# Substitutions in a minibinder against head decoration protein

Target, head decoration protein: MSKNLMNKVGECGQDNLIARLFPRALTVGVKIVAGAGKLERGTVLSRKPDGTCEVMDTGGTPAYILADPVDASGGDAVAAVAYRSGNFNPNAVIVASDYTLTAADKDTLRKYDIVFTNMMAE

Starting binder: SLYEKVLRRAIREIRRNPDLPDYYIGRKVLRYLKRLAPNLSEQTLEEMVNDIFYTAKYLVENGLYSEDDQ

Backbone model:
């Protein structure tokens, strides 16, 4: 028998991605472009004009945060589950190498009810 | 009741601000709740706002509110 459910929940629920309960973290289905690689929960996704998504990088329009890991390494776009809203830990999100979310990126995300709250004590 | 007061306020704020994202409207509701119940924990306040705001949003979207909530 595999480990009990508490161990799996602890492994999945200890990433500190969701910082606060409001706005509610609501999910939608999205499509990840073919060849995007293996993506982790917390990856910020930009939406392309054709409606598919890729990892947020320079010039992208950020729109979602990936809720469940997905392997988009193959030749076809893949379906994934992403948050369309929520309040997230900015230290737990993932973007492209050498990229950092700008104030403009955060303003764009706020229009979709995706906001960031630091979880560190102040 | 505290719940009813904050629910009425949330309905009013949603109706008056149809183009604001939920985050901004919810912060107004949270500030109102904090004023009425300053001794509640932050976690309790957030749980209450989450419940009340989305209840209010459902009521507004379906026209299920009283005229007193204008």
């Amino acid at each position: 028998m595999s480990k009990n459910l508490m161990n799996k929940v602890g492994e999945c629920g200890q990433d500190n991605l969701i910082a606060r309960l409001f706005p509610r973290a609501l999910t939608v289905g999205v499509k990840i472009v073919a060849g995007a690689g293996k993506l982790e929960r917390g990856t910020v996704l930009s939406r392309k004009p054709d409606g598919t998504c890729e990892v947020m990088d320079t010039g992208g329009t950020p729109a979602y945060i990936l809720a469940d890991p997905v392997d988009a390494s193959g030749g076809d776009a893949v379906a994934a589950v992403a948050y369309r809203s929520g309040n997230f830990n900015p230290n737990a999100v993932i973007v492209a190498s050498d990229y950092t979310l700008t104030a403009a990126d955060k303003d764009t995300l706020r229009k979709y009810d995706i906001v960031f709250t630091n979880m560190m004590a102040e | 009741s505290l719940y009813e007061k904050v629910l009425r306020r949330a309905i009013r704020e949603i109706r008056r601000n149809p183009d604001l994202p939920d985050y901004y409207i919810g912060r107004k509701v949270l500030r109102y709740l904090k004023r009425l119940a300053p001794n509640l924990s932050e976690q309790t306040l957030e749980e209450m706002v989450n419940d009340i705001f989305y209840t209010a949003k459902y009521l507004v979207e379906n026209g299920l509110y009283s005229e007193d909530d204008q």

All structures and binding effects described here were computed, and would need to be confirmed by experiment.

## Trial 1: Y24S

Y24S was predicted to make the binder less potent than its parent, the starting design. Binder Y24, in helix 2, had formed a hydrogen bond with target R110, whereas the serine variant could not be placed reliably on the target. Serine was probably too short to keep that bond and had no charge to compensate. The parent was retained.

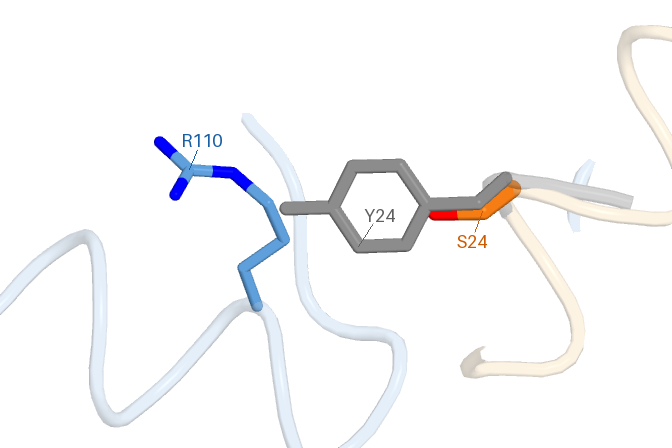
Y24S beside target R110, with the old side chain in gray, the new one in orange and the target in blue. In every panel, a dashed line is a polar contact in that particular model; some don't hold up in repeat predictions, and the text doesn't count them.

## Trial 2: Y24E

In silico, the affinity of the Y24E variant was on par with the parent's. Glutamate formed a salt bridge with target R110, and binder Y23 and E46 gained contact with target F22. However, binder F53 and Y54 lost their packing against that ring, Y54 lost its hydrogen bond to the target backbone, and binder R27 came close to the similarly charged R110. The gains and losses may have cancelled, and the substitution was not kept.

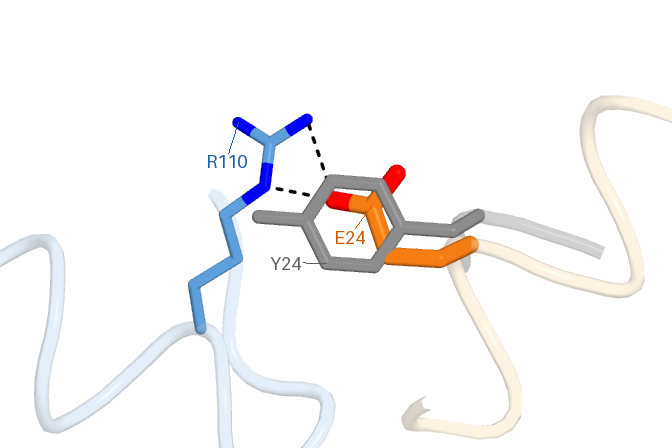
Y24E shown with target R110.

## Trial 3: Y24D

Relative to the parent, Y24D strengthened the predicted interaction. Like glutamate, aspartate replaced the hydrogen bond to target R110 with a salt bridge, while binder Y23 reached target F22 and binder R27 lay near R110. This time, binder F53 and Y54 kept their contacts, suggesting that the shorter acid could pair with the arginine without disturbing helix 3. The variant became the parent.

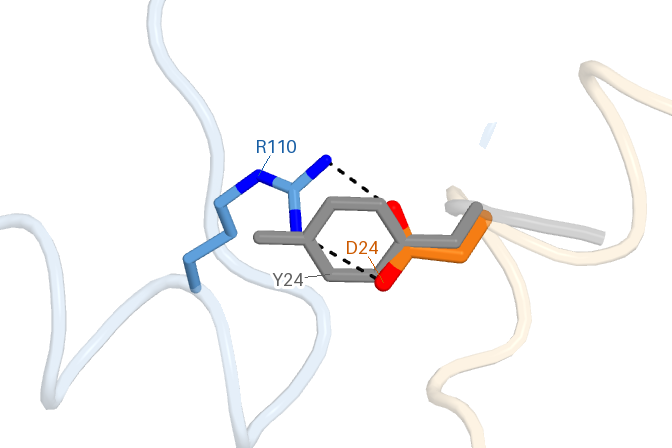
Y24D shown with target R110.

## Trial 4: G26E

The G26E mutant looked like a large step backward in predicted binding. Binder G26, in helix 2, had only grazed target F22, and glutamate left no dependable model of the complex. A long, charged side chain probably could not fit so close to the aromatic ring. Glycine was retained.

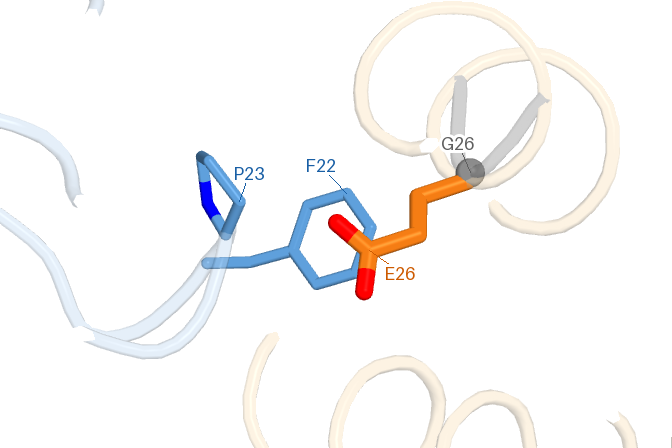
The G26E variant laid onto the parent's pose, with target F22 and P23.

## Trial 5: D22Q

D22Q was a loss for computed binding. Binder D22, in helix 2, had packed against target D113 and made a backbone hydrogen bond with it, despite their shared negative charge. Glutamine removed the like-charge pairing and still touched and hydrogen-bonded to D113. Elsewhere, binder Q43 and N50 engaged target L21 and binder E46 met target F22, but binder F53 and Y54 lost contact with F22, and Y54 lost its bond to the target backbone. This rearrangement may have outweighed any relief of repulsion, and aspartate stayed.

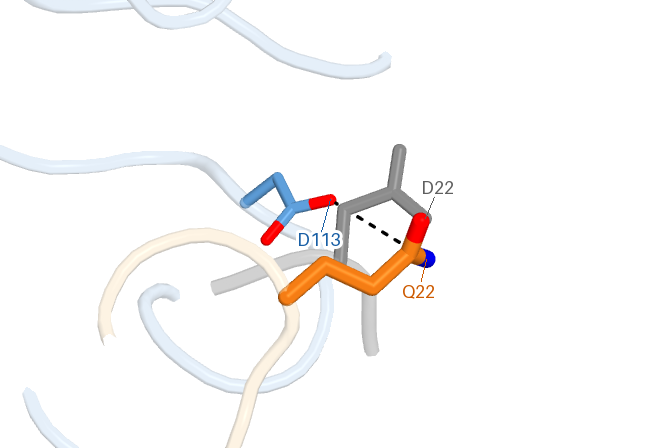
D22Q shown with target D113.

## Trial 6: Y54H

Y54H was predicted to render the binder less potent than the parent. Binder Y54, in helix 3, had rested against target F22 and R24 and hydrogen-bonded to the R24 backbone. Histidine made no consistent contact, probably for lack of reach. Binder E46 and N50 gained contacts, but binder D22 and F53 lost their packing. The parent was unchanged.

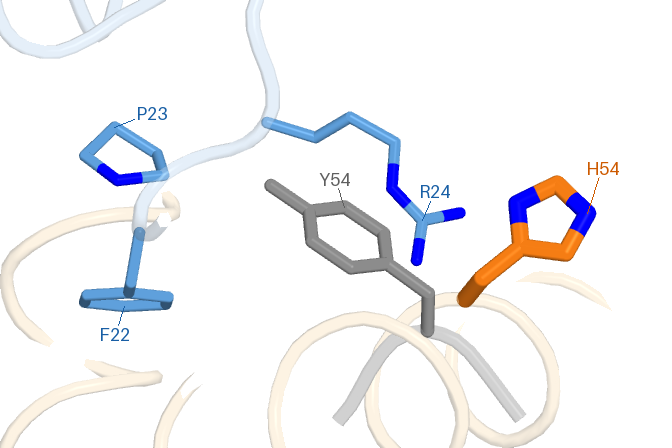
Y54H shown with target F22, P23 and R24.

## Trial 7: F53R

The modelled affinity of the F53R variant declined sharply from the parent's. Binder F53, in helix 3, had packed against target F22, while the arginine variant had no well-defined binding mode. Putting a charge into this nonpolar contact, near target R24, was the likely cause. Phenylalanine was kept.

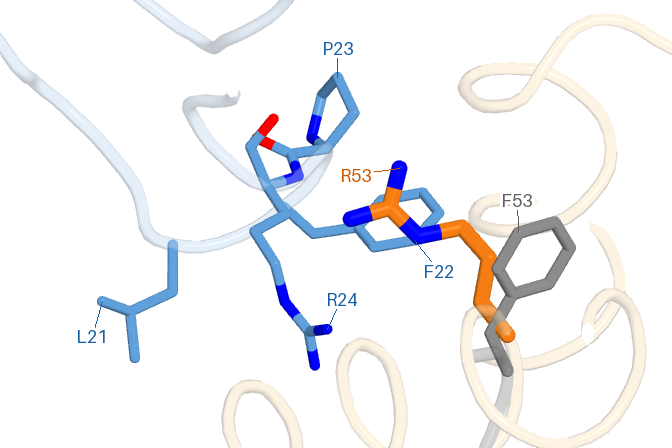
The F53R variant laid onto the parent's pose, with target L21, F22, P23 and R24.

## Trial 8: E46F

Relative to the parent, E46F made the predicted interaction far weaker. Binder E46, in helix 3, had lain against target R20 and L21 and accepted a hydrogen bond from the L21 backbone. No convincing complex emerged with phenylalanine, perhaps because its bulky ring could neither make that bond nor complement the arginine's charge. The substitution was dropped.

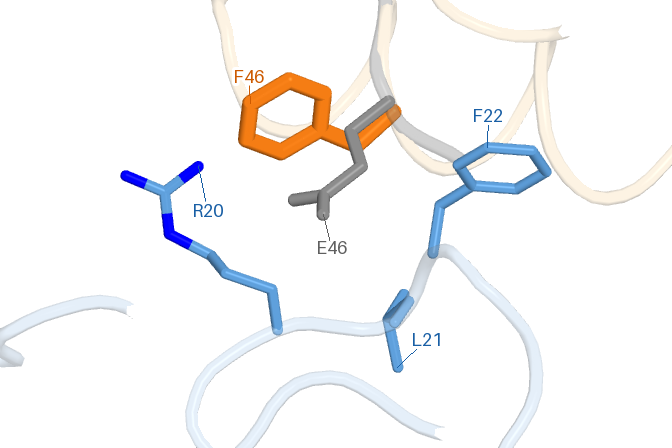
The E46F variant laid onto the parent's pose, with target R20, L21 and F22.

## Trial 9: V49L

The V49L mutant looked like an improvement in predicted affinity. Binder V49, in helix 3, had made no persistent contact with the target, whereas leucine packed against target F22. Its additional carbon apparently extended the hydrophobic surface around that ring without disturbing other contacts. V49L was carried forward with Y24D.

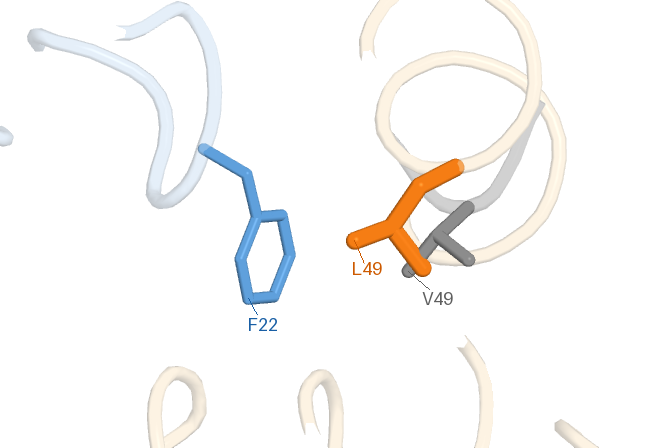
V49L shown with target F22.

## Trial 10: N50E

N50E was a gain for computed binding. Binder N50, in helix 3, had only brushed target L21, F22 and R24. Glutamate packed against L21 and formed a salt bridge with R24, so both its length and its charge probably helped. N50E joined Y24D and V49L in the parent.

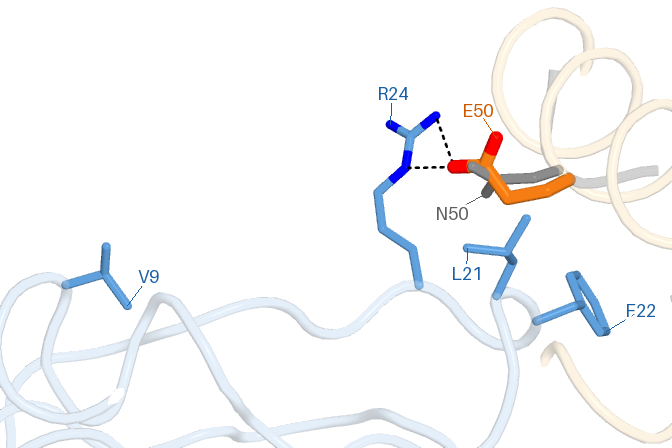
N50E shown with target V9, L21, F22 and R24.

## Trial 11: Y23E

Y23E was expected to leave the binder far less potent than the parent. Binder Y23, in helix 2, had nestled among target F22, P23, R110 and V115 and made a backbone hydrogen bond to target D113. The variant's position on the target was uncertain. Glutamate probably filled this largely nonpolar site poorly and brought an unfavorable charge near D113. Tyrosine was retained.

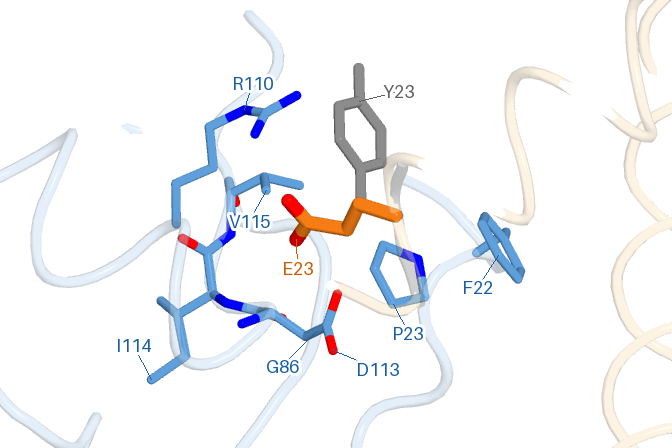
The Y23E variant laid onto the parent's pose, with target residues including F22, P23, R110, D113 and V115.

## Trial 12: D22H

In silico, the affinity of the D22H variant declined relative to the parent. Histidine kept the packing and backbone hydrogen bond with target D113, added a further hydrogen bond and removed the like-charge pairing. Binder E47 also gained packing against target L21. These seemingly favorable contacts did not explain the decline. Aspartate was kept.

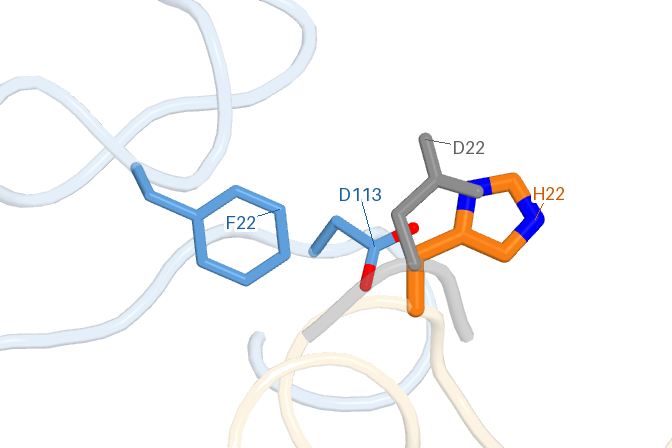
D22H shown with target F22 and D113.

## Trial 13: Y54K

Compared with the parent, Y54K greatly weakened the modelled interaction, and no reliable bound arrangement was found. Lysine lacked the ring that had packed against target F22 and R24 and the hydroxyl suited to bonding with the R24 backbone. Its positive charge may also have repelled that arginine. The parent was retained.

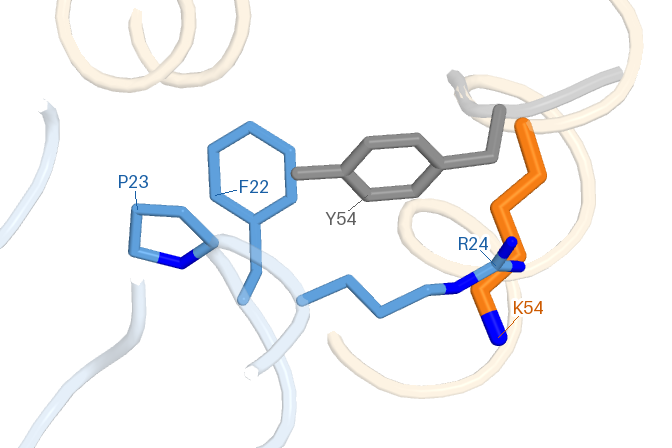
The Y54K variant laid onto the parent's pose, with target F22, P23 and R24.

## Trial 14: F53M

The F53M mutant looked like a major setback for predicted binding. Methionine still touched target F22, but neighboring binder Y54 lost both its packing on F22 and its hydrogen bond to the backbone of target R24. The rigid phenyl ring may therefore have supported a local geometry that a flexible hydrophobic chain could not. The substitution was not kept.

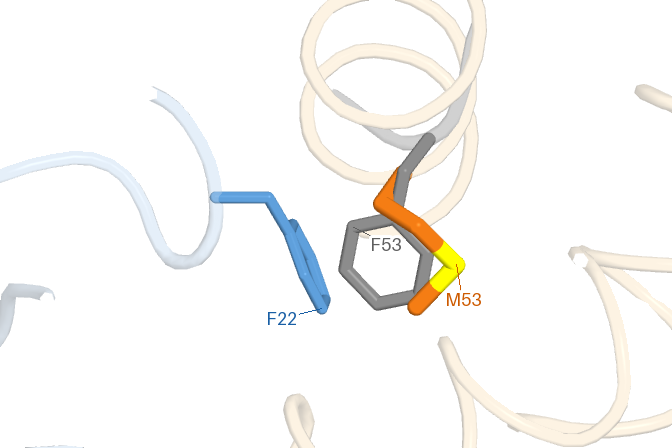
F53M shown with target F22.

## Trial 15: E47D

E47D was a loss for computed binding. Both acids at this helix 3 position made only glancing contact with target L21, so the contacts offered no explanation. The lower helix propensity of aspartate was one possible cause. Glutamate stayed.

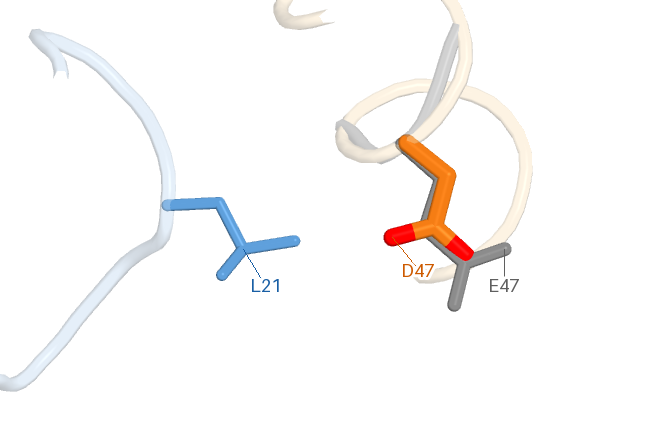
E47D shown with target L21.

## Trial 16: Y54W

Y54W was predicted to make the binder much less potent than the parent. Tryptophan still packed against target R24 but lost the hydrogen bond to its backbone and the contact with target F22. Aromatic character alone thus seemed insufficient without the shape and hydroxyl of tyrosine. The parent was unchanged.

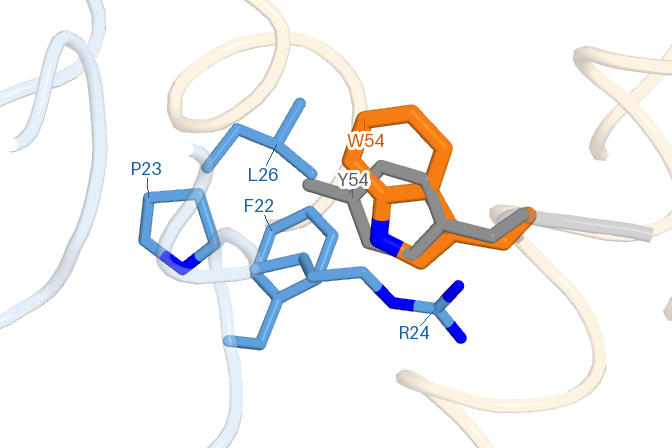
Y54W shown with target F22, P23, R24 and L26.

## Trial 17: E42D

The computed affinity of the E42D variant was on par with the parent's. Neither residue at this helix 3 position made lasting contact with the target, which probably explained why shortening the side chain mattered little. The substitution was not carried forward.

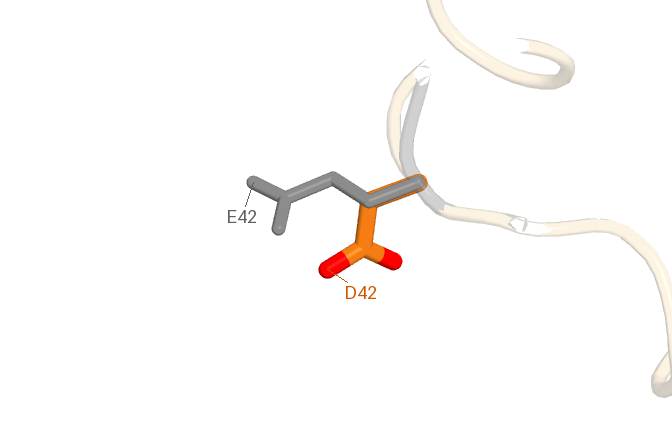
E42D, with the parent laid onto the variant's pose and no target residue close enough to be drawn.

## Final design and target preferences

The best design combined Y24D, V49L and N50E. It had a confidently modelled interface and was predicted to bind far better than the starting design.

Final binder: SLYEKVLRRAIREIRRNPDLPDYDIGRKVLRYLKRLAPNLSEQTLEEMLEDIFYTAKYLVENGLYSEDDQ

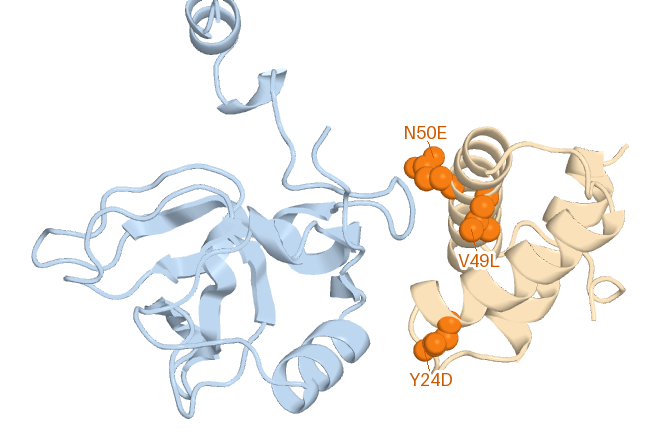
The final complex, with the target in pale blue, the binder in pale orange and the side chains that differ from the start as orange spheres.

The predictions favored a binder that surrounded target F22 with hydrophobic side chains: tyrosine at position 23, leucine at 49, phenylalanine at 53 and tyrosine at 54. Around this core, they favored acids matched to the target's arginines and exposed backbone. Binder D24 paired with target R110, binder E50 paired with target R24, and binder E46 lay against target R20 while bonding to the backbone of target L21. Length mattered as well as charge, with aspartate preferred at binder position 24 and glutamate at 47. Aspartate also outperformed glutamine and histidine at binder position 22, despite lying next to target D113.

The predictions argued against placing charged residues at binder positions 23, 26, 53 or 54, serine at 24, or phenylalanine at 46. Even fairly conservative replacements in the core, namely methionine at 53 and histidine or tryptophan at 54, were disfavored, so these aromatic residues were best left intact, along with the small glycine at 26.